# Fitting a helical minibinder to an AbiEi antitoxin domain

How does a binder cover greasy side chains when charged ones sit right beside them? Nonpolar groups gain from escaping water, while a buried charge needs a partner. That is the problem posed by this site on the transcriptional regulator AbiEi antitoxin N-terminal domain-containing protein from the Pseudomonas aeruginosa group. Every structure and binding verdict here comes from computation rather than experiment.

Target: MTRLKLIRVLNELAAQGIWCISHRNLGRLFGEAGKGLTVALARHSKDQLITRLGKGFYLVPNAPRPLNHLEQLANWLRPDDWFYLSLESALHEADWISQIPNRLTFMTSGRSYVYDTSVGIIEFVHTERSPDEWLPQTRLNDFRGIRIAPPELALQDLKRVGRNLDLVRPEDERD

Starting 63-residue binder: DKEEQIKQLENQLFRMFKLFFRFIRELGGTDNPDIKEQLKKKYAKKFIQDFALFFVLVKLFED

Mutations always refer to the binder, and each mutant is built on and compared with the best design so far.

## L53F

Problem: How does the L53F mutant bind compared with the starting design?

Solution: It is predicted to bind more weakly. L53, in the binder's second helix, rests against target N25 and L29. The mutant cannot be placed reliably on the target, so poor accommodation of the ring is only an inference.

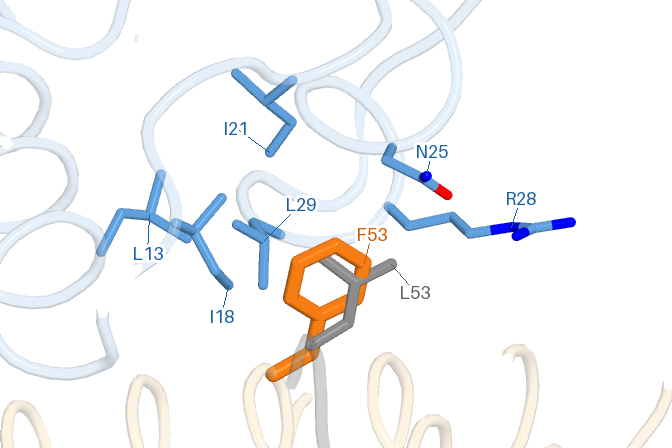
Binder mutation L53F near target N25 and L29, with the old side chain gray, the new one orange and target residues blue. These views use one predicted model apiece and draw its polar contacts as dashes; the description keeps to bonds found in a majority of the models.

## L57F + K59R

Problem: What does L57F + K59R do to affinity?

Solution: Predicted affinity decreases. Binder L57 lies against target L29, and binder K59 against target E12. Both replacements are bulkier, but the mutant's placement is uncertain and neither can be singled out.

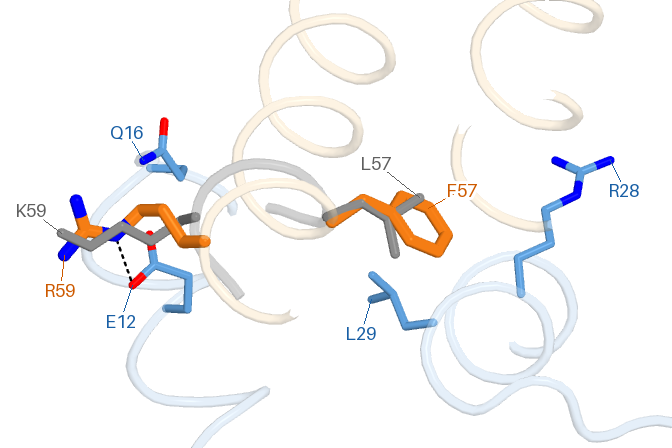
L57F + K59R near target E12, Q16, R28 and L29.

## R15Y + A52S + K59E

Problem: Is R15Y + A52S + K59E a good idea for binding?

Solution: Neither good nor bad, as modelled binding holds steady. In the first helix, Y15 keeps contact with target R28 without arginine's charge repulsion, and binder D50 gains a salt bridge to R28. However, S52 only grazes target I18, E59 puts negative charge beside target E12, and binder V56 loses target L13. Gains and losses may cancel.

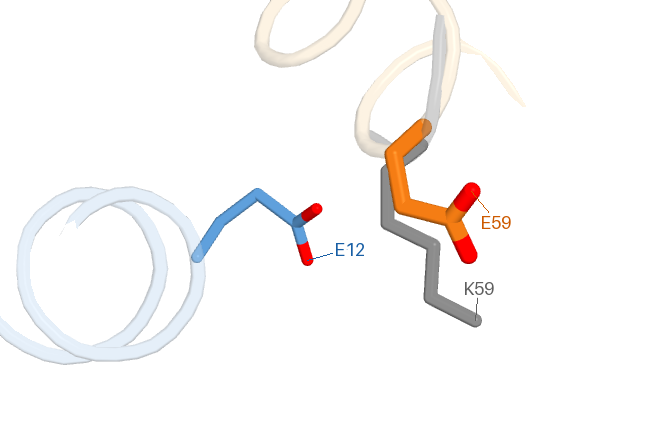
K59E beside target E12.

## F21D

Problem: How does the F21D mutant compare in binding?

Solution: It is expected to bind about as well. Neither side chain at this first-helix position keeps contact with the target, which may explain the tolerance. Binder Q38 picks up contact with target R147, to no evident benefit.

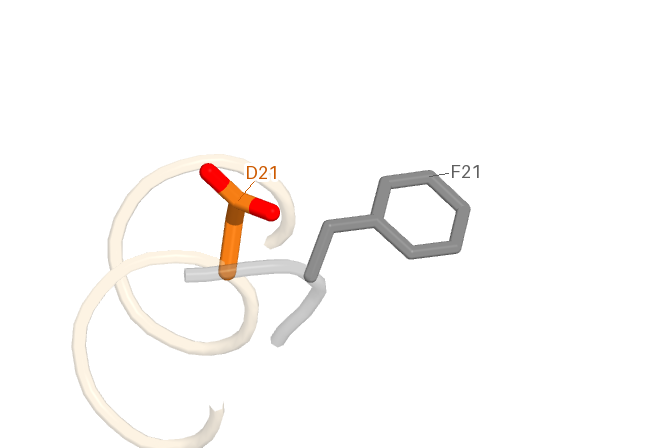
F21D, with no target residue close enough to be drawn.

## K41H

Problem: How does K41H affect affinity?

Solution: Computed affinity increases. K41, in the second helix, touches target L140 and forms a salt bridge with target D142. Histidine gives up the bridge but lies against both L140 and G145, while binder D34 gains contact with target L135. A compact ring's fit apparently outweighs the ion pair. K41H is carried forward.

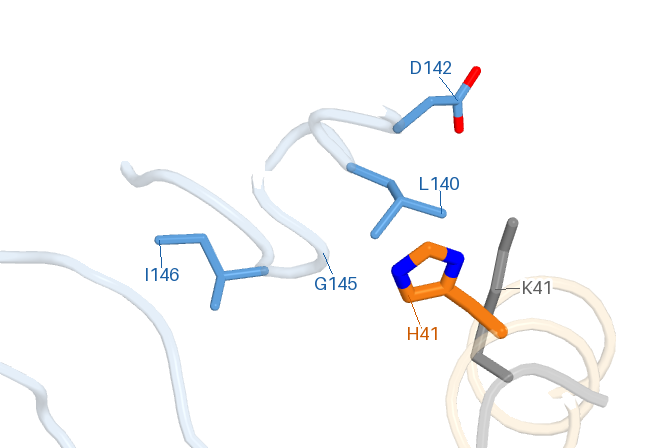
K41H near target L140, D142, G145 and I146.

## V56T

Problem: Is V56T a good move?

Solution: It makes little difference to predicted binding. Binder V56 nestles among target E12, L13 and L29. Threonine, similar in shape, loses L13 but hydrogen-bonds to target Q16, as does the backbone of binder A52. The polar gains plausibly offset the nonpolar loss.

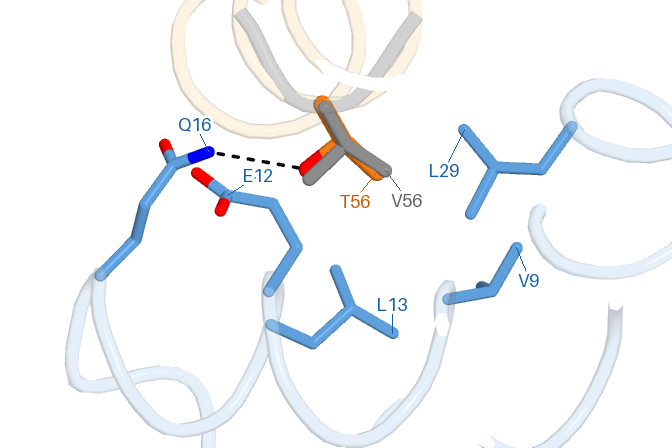
V56T among target E12, L13, Q16 and L29.

## Q8L + K36R + L60V

Problem: How does Q8L + K36R + L60V bind relative to the best design so far?

Solution: It is predicted to bind more tightly. Binder position 8 trades a hydrogen bond to the backbone of target F30 for nonpolar contact with that residue. V60 keeps leucine's contacts with target R8 and V9 and adds E12. Position 36 has no lasting target contact either way. The credit cannot be divided, and all three mutations are kept.

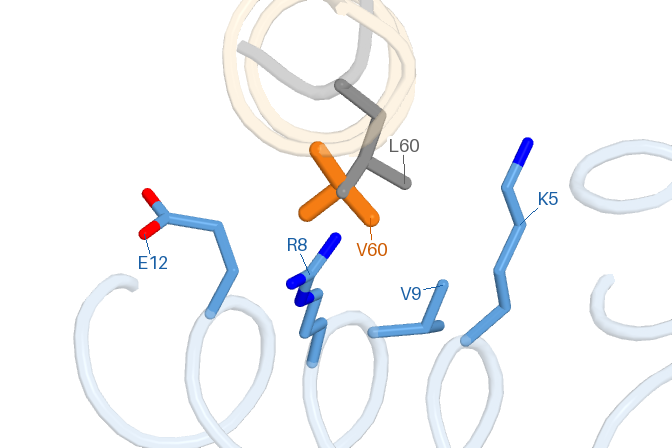
L60V near target K5, R8, V9 and E12.

## D34Q

Problem: What is the effect of D34Q on affinity?

Solution: The prediction shows no discernible effect. Both side chains lean on target L135, suggesting that this second-helix contact does not depend on charge.

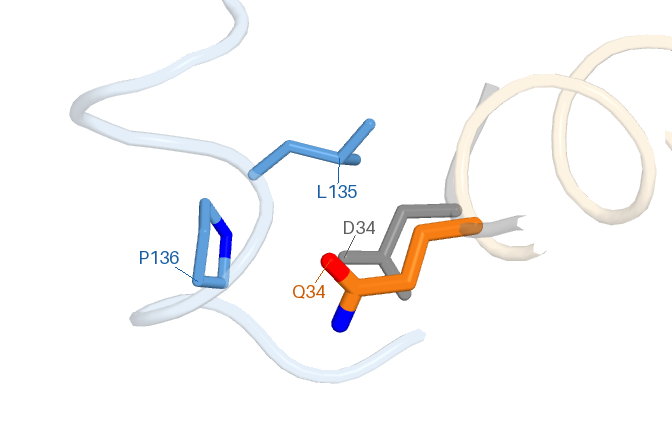
D34Q beside target L135 and P136.

## K42M + L53H

Problem: Is K42M + L53H a good idea or a bad one?

Solution: A bad one in the model, where binding drops. M42 still touches target D80 but cannot form lysine's salt bridge. The more polar H53 keeps target N25 but exchanges L29 for I21. Elsewhere, binder N32 gains a hydrogen bond to target D132, and binder Q38 loses target R147. Either mutation could be responsible.

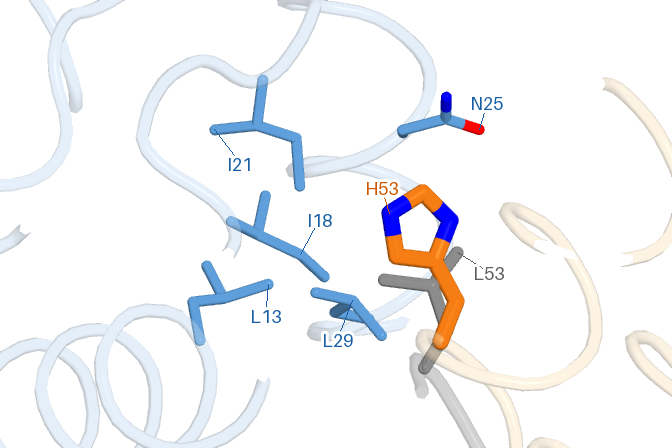
L53H near target I21, N25 and L29.

## E37Y

Problem: How well does the E37Y mutant bind?

Solution: It is expected to bind more weakly. Binder E37 touches target L140 and pairs with the positive charge of target R147. Tyrosine preserves only the L140 contact, so the missing salt bridge is the likely cost.

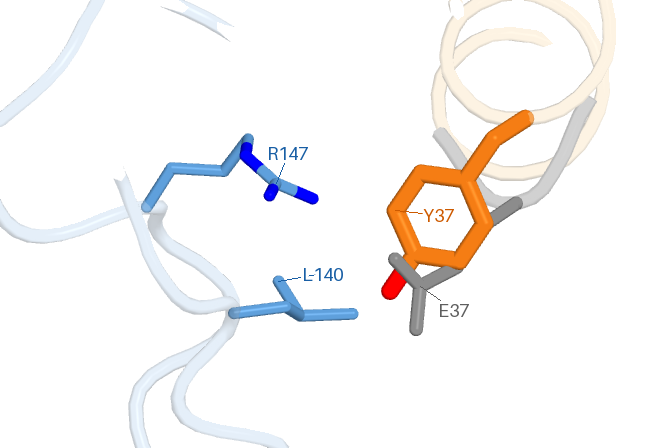
E37Y near target L140 and R147.

## R15Q

Problem: Does R15Q change affinity?

Solution: Computed affinity stays about the same. Glutamine replaces repulsion from target R28 with a hydrogen bond, and binder D50 again forms a salt bridge to R28. That sounds favorable, and the contacts do not explain why nothing is gained.

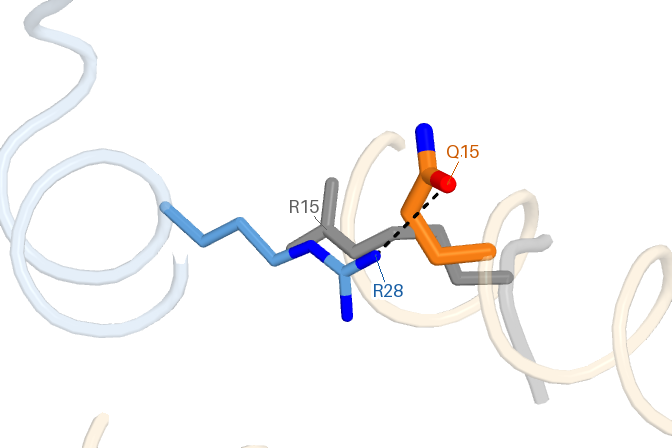
R15Q beside target R28.

## F47I + Q49L

Problem: Is F47I + Q49L a good idea?

Solution: Yes, predicted affinity rises. Binder position 47 makes no persistent target contact before or after. Q49 brushes target N25 and W76, whereas L49 brushes I18 and N25, and binder K46 gains contact with target P79. Leucine may suit the nonpolar I18, but these light contacts hardly settle which mutation helps. Both are carried forward.

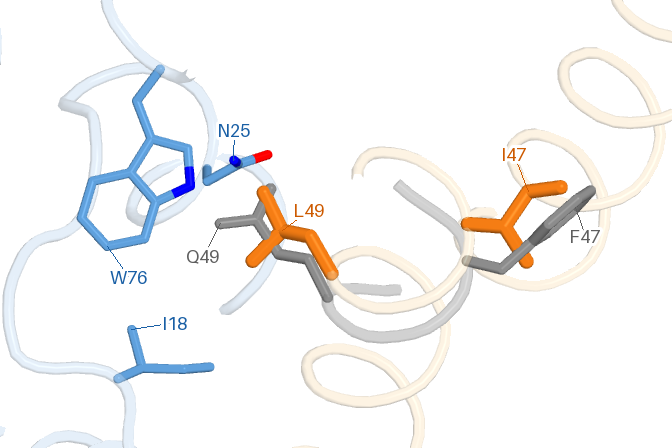
F47I + Q49L, with target I18, N25 and W76.

## F55Y + V56H + L57F

Problem: How does F55Y + V56H + L57F compare with the best design so far?

Solution: It is predicted to bind far more weakly. Beforehand, binder F55 skims target Q16, V56 meets target E12, L13 and L29, and L57 also meets L29. Enlarging all three neighbors may crowd this patch, but no dependable bound arrangement emerges to confirm that.

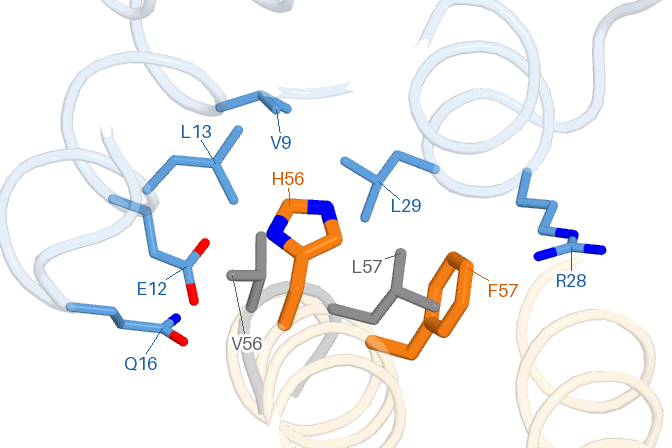
V56H + L57F near target E12, L13, Q16 and L29.

## K45V

Problem: What happens to affinity with K45V?

Solution: Modelled affinity increases. Binder K45 hydrogen-bonds to target N75 and the backbone of target G145, while valine simply sits against N75. Binder K42 now hydrogen-bonds to the backbone of target R78 and D81, and binder E37 gains contact with target L140, although binder Q38 loses target R147. The shorter side chain may let the helix settle better. K45V is kept.

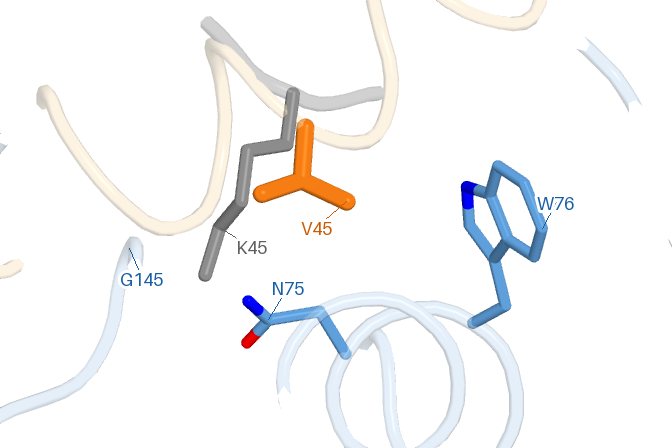
K45V near target N75, W76 and G145.

## E37D + K46R + V60I

Problem: Would E37D + K46R + V60I be a good move?

Solution: No, predicted binding drops. The shorter D37 loses target L140 and the salt bridge to target R147. R46 preserves lysine's contacts with target P79 and D80, while I60 keeps target R8 and V9 but loses E12. Binder R22 gains a bridge to D80, and binder K42 loses target W82. The earlier E37Y result makes position 37 a suspect, though it is not isolated here.

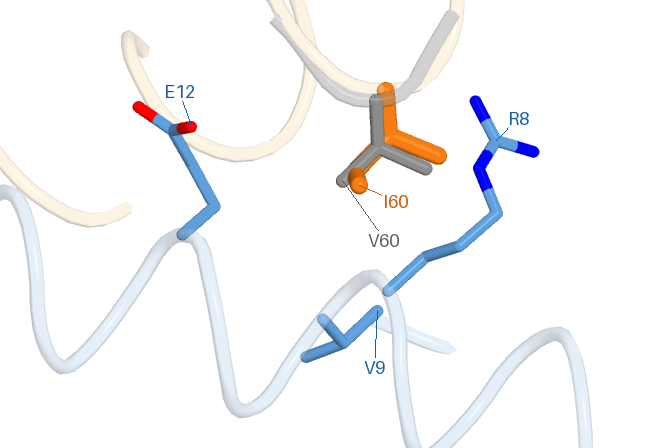
V60I near target R8, V9 and E12.

## L57W

Problem: How does the L57W mutant bind by comparison?

Solution: It is expected to bind far more weakly. Tryptophan keeps leucine's contact with target L29 and adds a hydrogen bond to its backbone. New contacts also appear elsewhere, but binder L8, K42 and L49 lose target F30, W82 and I18, respectively. The large ring probably shifts the whole binder, consistent with the losses in both mutants containing L57F.

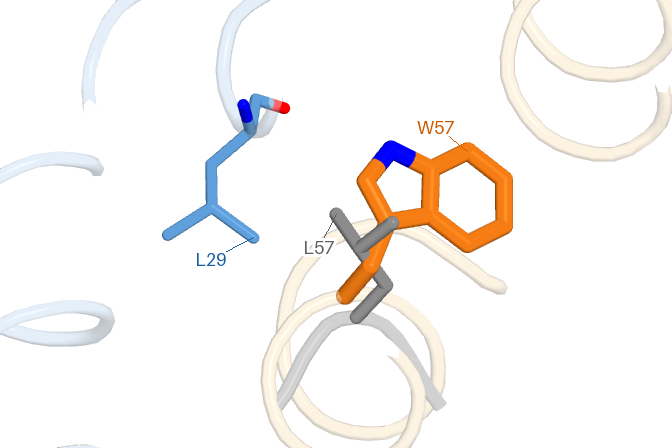
L57W beside target L29.

## What this target wants

The best design overall carries Q8L + K36R + K41H + K45V + F47I + Q49L + L60V. It is predicted to bind far better than the start, with a confidently modelled interface.

Final binder: DKEEQIKLLENQLFRMFKLFFRFIRELGGTDNPDIREQLKHKYAVKIILDFALFFVLVKVFED

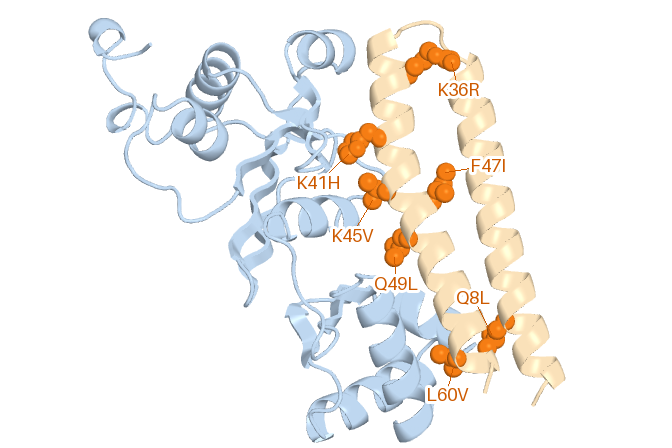
The final complex, with the target pale blue, the binder pale orange and side chains that differ from the start as orange spheres.

The binder's second helix carries most of the interface. Around target L29, the predictions favor modest aliphatic side chains: binder L53, V56 and L57, with threonine tolerated at 56. Every mutant placing a ring at one of these positions fares worse. Binder L8, L49 and V60 add nonpolar contact with target F30, I18 and V9, respectively, though each arrives alongside other mutations.

At the helix's other end, the predictions favor histidine at 41 against target L140 and G145, and valine at 45 against target N75. They also favor keeping a glutamate at 37 that reaches target R147. In the final model, binder K42 bonds to the backbone of the target loop and binder K46 pairs with target D80. The changes tried at binder positions 15, 21 and 34 offer little. Avoid extra bulk near target L29, avoid losing the salt bridge to target R147, and do not assume that another hydrogen bond means tighter predicted binding.